# Shaping a minibinder against the toxin Doc

The target is Doc, a toxin from Myxococcia. Its binding site is a largely helical surface bordered by loops, mixing hydrophobic and charged side chains. A 70-residue minibinder meets it with its first and third helices.

Target sequence: MSDPLFLDVDDVLLIHEEQLATYGGAAGIRDIGLLESAVAMPRASAGGELAHEDLFAMAAAYAFHIAQNQPFVDGNKRTGLLAAIVFLDLNGISISDPAGGLYDAMIAVAERRLDKAALATQFRHLAAGFGGA

Starting binder: QYISFKELLDLLLLAKYLKKLDDDDDDDDDDFDADDDDDDDDEDYEKKIAKAAQALFMVIQKIILRKKSQ

The predicted pose of the binder on its target:
Amino acid sequence: MSDPLFLDVDDVLLIHEEQLATYGGAAGIRDIGLLESAVAMPRASAGGELAHEDLFAMAAAYAFHIAQNQPFVDGNKRTGLLAAIVFLDLNGISISDPAGGLYDAMIAVAERRLDKAALATQFRHLAAGFGGA
Amino acid sequence: QYISFKELLDLLLLAKYLKKLDDDDDDDDDDFDADDDDDDDDEDYEKKIAKAAQALFMVIQKIILRKKSQ
């Protein structure tokens, strides 16, 4: 596949700022290192190969690691999910979640009941129902 | 062109879910959280959701423009 357009720390900070303005919550970065670690995961490689096999796995890495690392004072689940959606849209993929399954998925991620691969599968399913031109 | 009507409806639904998604361990997220019961005026609630969907759309466009200009 062609090289994805990845979100950087500044992109995720913009998303976090906007969701705070919309939904409220305390501002602040609890641990910048945890944010940098989470944002680096989607493009992570091992042995010269990307660790995440497609755009959906990369999107899931944003959502999963931001929500679990909790780099912000508030808004970690919201920011994580938004980062995944923005990443997919930036790379030409729209997802639709009319049943609200991603709400339950992000709760499960934060409670360590849903893994990154399962979240990626859910993103793939939602795109198959929506992203066809 | 702009986004399709279906995509706009999806953003409204997403904004609704994000409003309900408590990212913090707010210890008042129990049965007595009257604000979660949506006792607000429906008109104010709908305005908040529409505003949230607008904000989501704008941040997505801002990031896309930034990344594609790099």

Every structure and binding change here comes from computation, with nothing measured. Each variant is compared with the parent, the best design up to that point. Mutations are always in the binder.

## 1. L to I at position 56

The binder's L56, in helix 3, rests against Doc's L82. Isoleucine here likely makes a better binder than the parent, and it carries forward. I56 touches the same leucine, while the binder's I60 loses Doc's D89. The branched side chain may fit more snugly, but the contacts don't settle why.

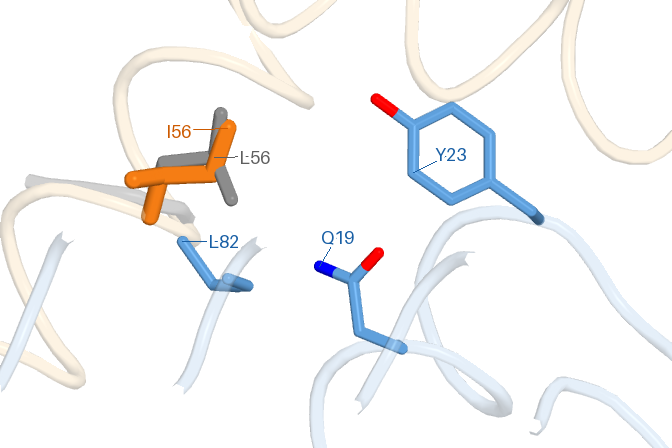
L to I at position 56 near Doc's Q19, Y23 and L82, with the old side chain gray, the new one orange and target residues blue. These views use one predicted model apiece and draw its polar contacts as dashes; only those that persist from model to model count as bonds in the text.

## 2. L to Y at position 13, V to W at position 59

The binder's L13, in helix 1, touches Doc's P98, and its V59, in helix 3, meets Doc's L14, I15 and E18. Predicted binding trails the parent's. Y13 keeps the proline contact, but W59 trades Doc's L14 for L82, which the binder's I56 loses. Tryptophan may crowd its neighbor, though neither mutation is tested alone.

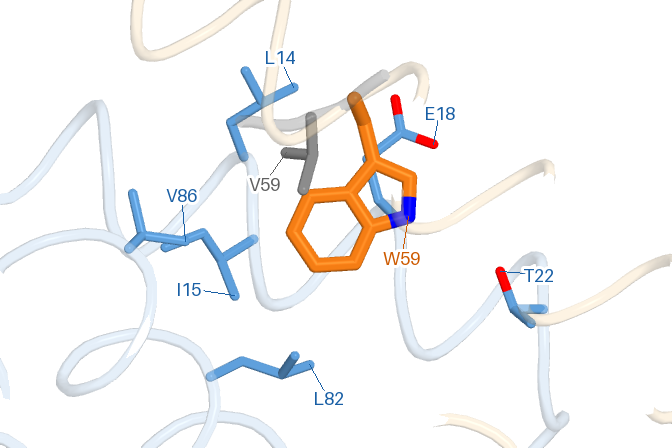
V to W at position 59, with Doc's L14, I15, E18, T22, L82 and V86.

## 3. A to K at position 52

The binder's small A52, in helix 3, sits against Doc's Y23. Lysine seems to hurt modelled binding, even though it keeps that contact and adds Doc's T22. A long, charged side chain may be costly to confine beside the ring.

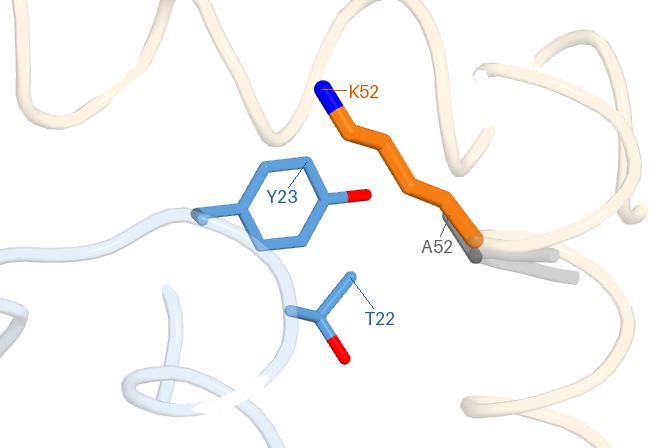
A to K at position 52, beside Doc's T22 and Y23.

## 4. K to R at position 20

The binder's K20, in helix 1, lies against Doc's Y103. The arginine variant is likely on par with the parent, which stays. R20 keeps both the positive charge and the tyrosine contact, apparently offering nothing extra.

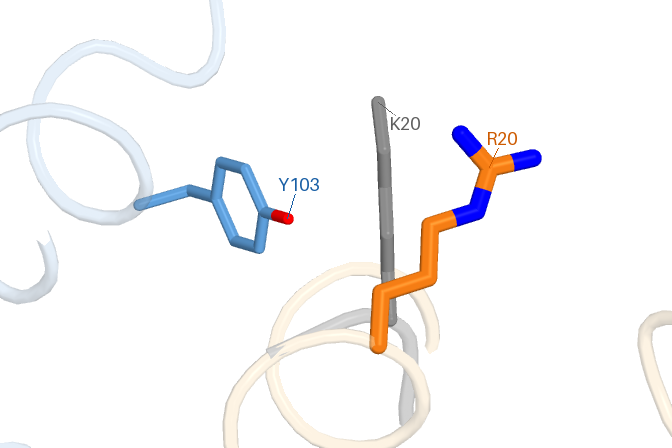
K to R at position 20, beside Doc's Y103.

## 5. L to Y at position 14

The binder's L14 makes a hydrophobic contact with Doc's I85. With tyrosine, predicted binding falls far behind the parent's. Y14 keeps I85, reaches Doc's D97 and L102, and hydrogen-bonds to the D97 backbone. However, the binder's I63 loses Doc's V86, so fitting the ring may disturb packing elsewhere.

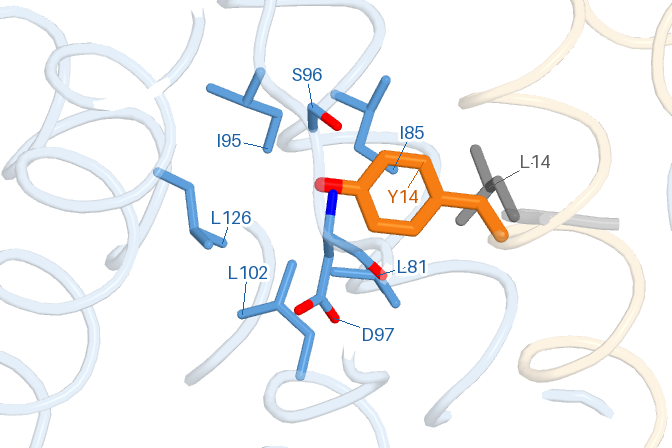
L to Y at position 14, among Doc's L81, I85, I95, S96, D97, L102 and L126.

## 6. L to A at position 18, K to P at position 67

The binder's L18 nestles among Doc's Y23, R78, L81 and L82. Its K67, in helix 3, forms salt bridges with Doc's D8 and D11, hydrogen-bonds to the F6 backbone and touches L90. The pair seems to hurt modelled binding badly, and no reliable bound arrangement emerges. Alanine removes hydrophobic bulk, while proline removes a charge and disrupts helices, so either could be responsible.

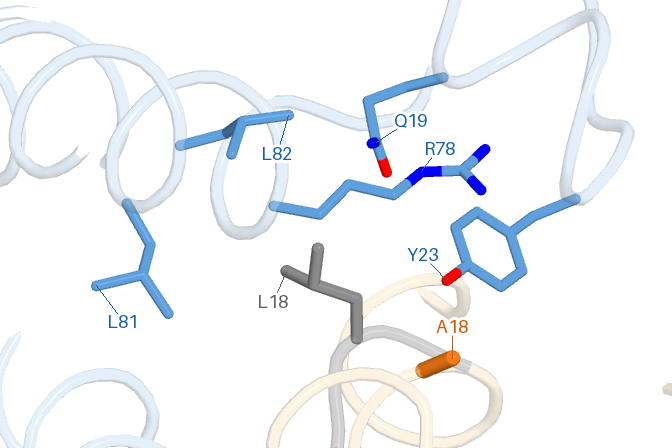
L to A at position 18, with Doc's Q19, Y23, R78, L81 and L82.

## 7. I to T at position 63

The binder's I63 contacts Doc's D11, I15 and V86. Threonine likely binds about as well, and the parent stays. T63 loses I15 but keeps the others, suggesting that this partly polar spot tolerates a smaller branched residue.

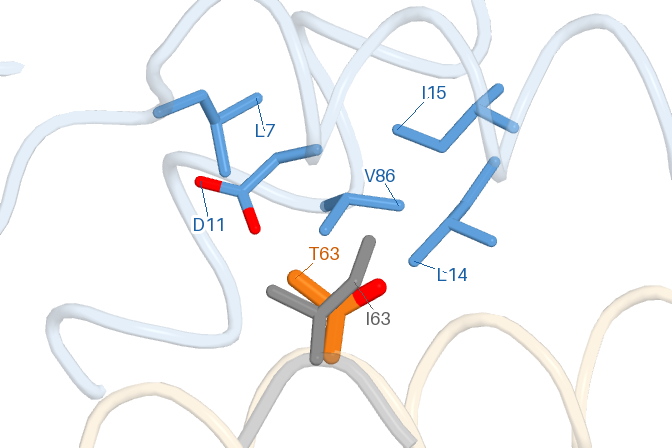
I to T at position 63, near Doc's L7, D11, L14, I15 and V86.

## 8. L to Y at position 13, I to M at position 60

The binder's L13 touches Doc's P98, and its I60 touches Doc's V86. Predicted binding surpasses the parent's, and both mutations carry forward. Y13 stays on P98, M60 reaches Doc's D89, and the binder's Y17 gains Doc's A99. Aromatic rings suit proline and methionine is flexible, so either may help. Y13 also appears in the weaker-scoring variant 2, and its own effect remains unknown.

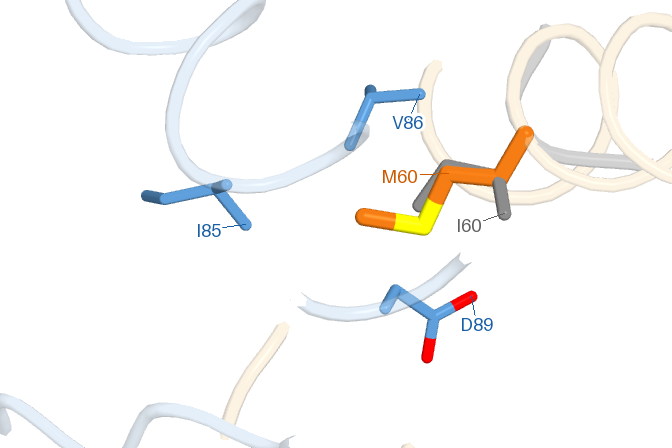
I to M at position 60, near Doc's I85, V86 and D89.

## 9. K to R at position 20

In the updated parent, K20 still leans on Doc's Y103. This time arginine seems to hurt modelled binding. R20 keeps the tyrosine, but the binder's Y17 loses its hydrogen bond to Doc's P98 backbone, and nearby leucines change partners. A mutation's effect apparently depends on the surrounding sequence.

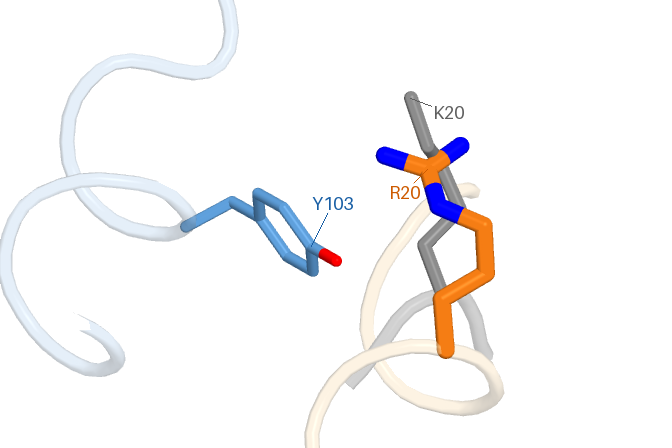
K to R at position 20, next to Doc's Y103.

## 10. L to I at position 21, A to K at position 52

The binder's L21 fits among Doc's K77, R78, Y103, M106 and I107, while its A52 meets Doc's Y23. This is likely a far poorer binder than the parent. I21 retains only K77 and Y103, and K52 adds a hydrogen bond to Doc's T22 backbone. Lysine alone was unfavorable earlier, and the thinner packing at 21 may compound that.

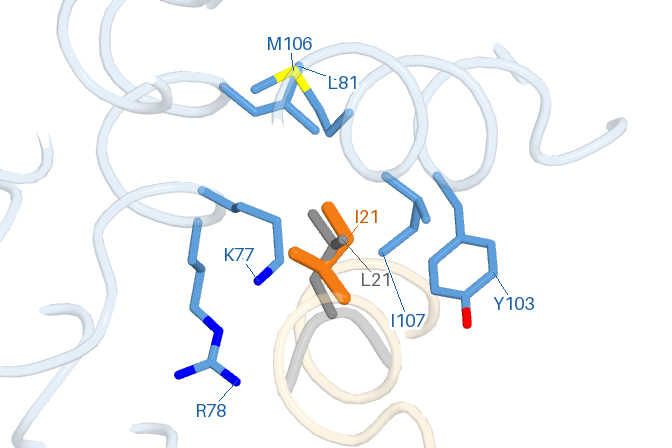
L to I at position 21, among Doc's K77, R78, L81, Y103, M106 and I107.

## 11. K to L at position 19, L to I at position 21

The binder's K19 lies on Doc's Y23, and its L21 occupies the pocket just described. Computed binding trails the parent's. L19 keeps the tyrosine contact, but I21 again misses Doc's M106 and I107. Isoleucine branches nearer the backbone and may not reach as deeply, although it is never tested alone.

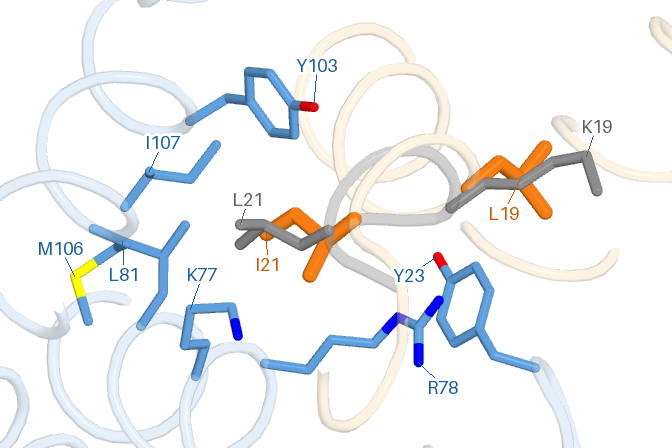
L to I at position 21 and K to L at position 19, with Doc's Y23, K77, R78, L81, Y103, M106 and I107.

## 12. V to L at position 59

The binder's V59 meets Doc's L14, I15 and E18. Leucine seems to help modelled binding and joins the parent. L59 keeps the same partners, and the binder's R66 gains a salt bridge to Doc's D8. Leucine favors helices and may fill this space better than valine, without tryptophan's bulk.

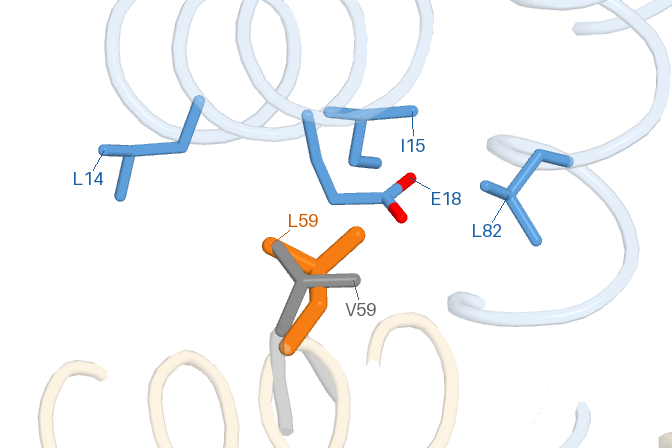
V to L at position 59, with Doc's L14, I15, E18 and L82.

## 13. R to K at position 66

The binder's R66 pairs with Doc's D8 and D11 and touches Doc's L14. Lysine is likely on par with the parent, so arginine stays. K66 keeps only the D11 salt bridge, which suggests that a positive charge there may be enough.

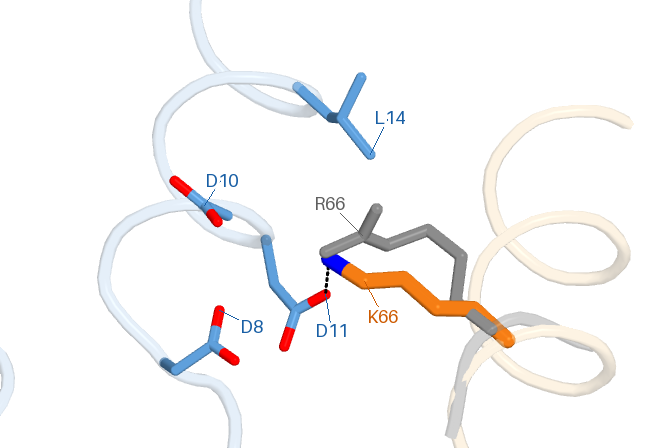
R to K at position 66, near Doc's D8, D10, D11 and L14.

## 14. A to P at position 55, K to E at position 67

The binder's A55 touches Doc's E18, and its K67 engages Doc's F6, D8, D11 and L90. Predicted binding drops far below the parent's, and the binder cannot be placed with confidence. Proline may distort helix 3, and glutamate would face repelling aspartates. Their effects cannot be separated.

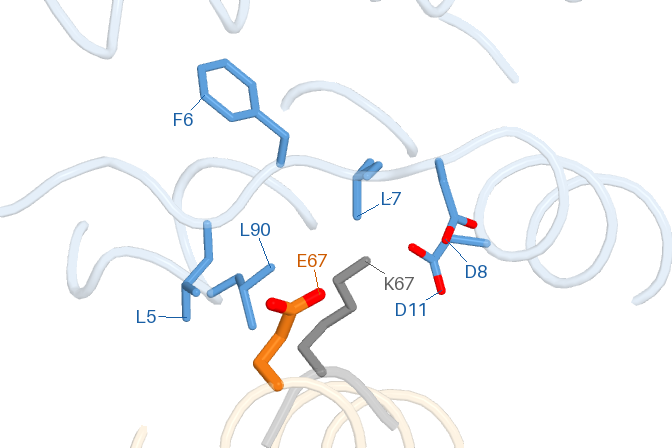
K to E at position 67, overlaid on the parent's pose, with Doc's L5, F6, L7, D8, D11 and L90.

## 15. D to A at position 22

The binder's D22, in helix 1, only grazes Doc's R78. Alanine seems to help modelled binding and carries forward. A22 settles against Doc's Y23 and R78, and the binder's D24 reaches Doc's I107. A small, uncharged, helix-friendly residue probably lets this stretch sit closer.

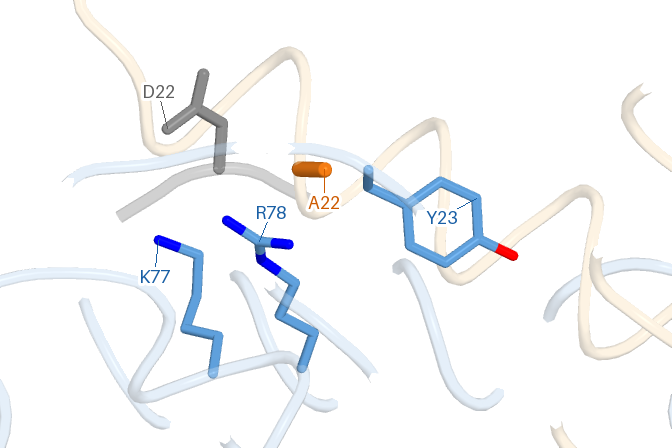
D to A at position 22, beside Doc's Y23, K77 and R78.

## 16. Y to I at position 13, L to A at position 14

The binder's Y13 rests on Doc's P98, and its L14 on Doc's I85. The pair likely makes a poorer binder than the parent. I13 keeps P98, but A14 has no lasting contact. The binder's Y17 leaves the P98–G100 loop for Doc's L81 and I85, perhaps filling the leucine's vacancy. Either mutation could contribute.

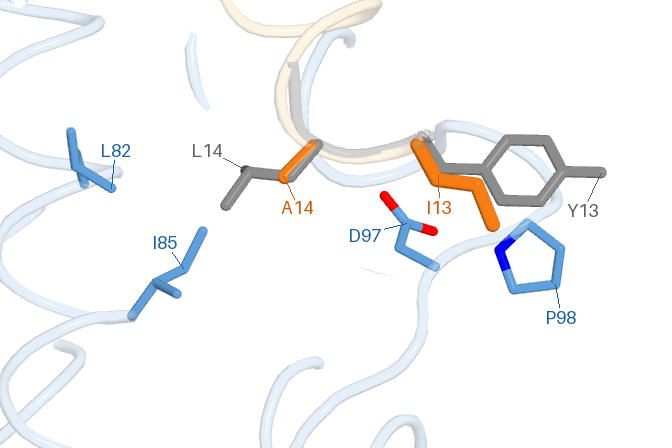
Y to I at position 13 and L to A at position 14, with Doc's L82, I85, D97 and P98.

## The final design

The best design is variant 15, carrying Y13, A22, I56, L59 and M60. It is predicted to bind far better than the starting binder, with a confidently modelled interface.

Final sequence: QYISFKELLDLLYLAKYLKKLADDDDDDDDDFDADDDDDDDDEDYEKKIAKAAQAIFMLMQKIILRKKSQ

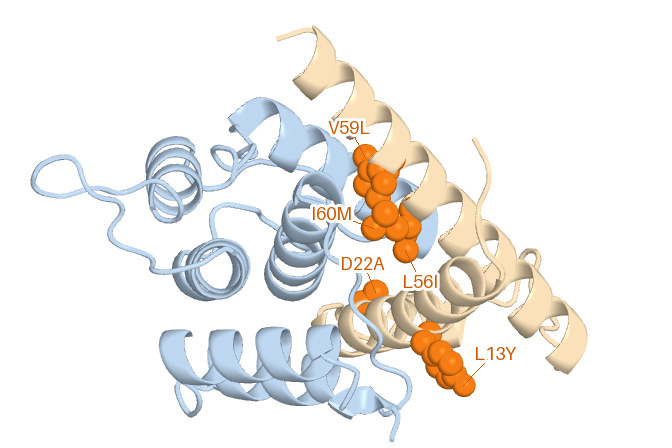
The final complex, with Doc pale blue, the binder pale orange and side chains that differ from the start as orange spheres.

## What Doc wants from a binder

Along helix 1, the predictions favor leucines at 14, 18 and 21, facing Doc's I85, its Y23–L82 patch and its M106–I107 pocket, respectively. The evidence for 18 and 21 comes from paired mutations. The binder's Y17 holds the P98 loop, lysine is the safer choice at 20, and alanine beats aspartate at 22.

Along helix 3, they favor a small residue at 52, isoleucine at 56, leucine at 59, and positive charges at 66 and 67 opposite Doc's D8 and D11. The binder's M60 and Y13 are supported as a pair, while position 63 tolerates threonine.

They argue against tyrosine at 14 and lysine at 52, despite the added contacts. Less directly, they warn against tryptophan at 59, isoleucine at 21, alanine at 14 or 18, prolines in helix 3 and a negative charge at 67.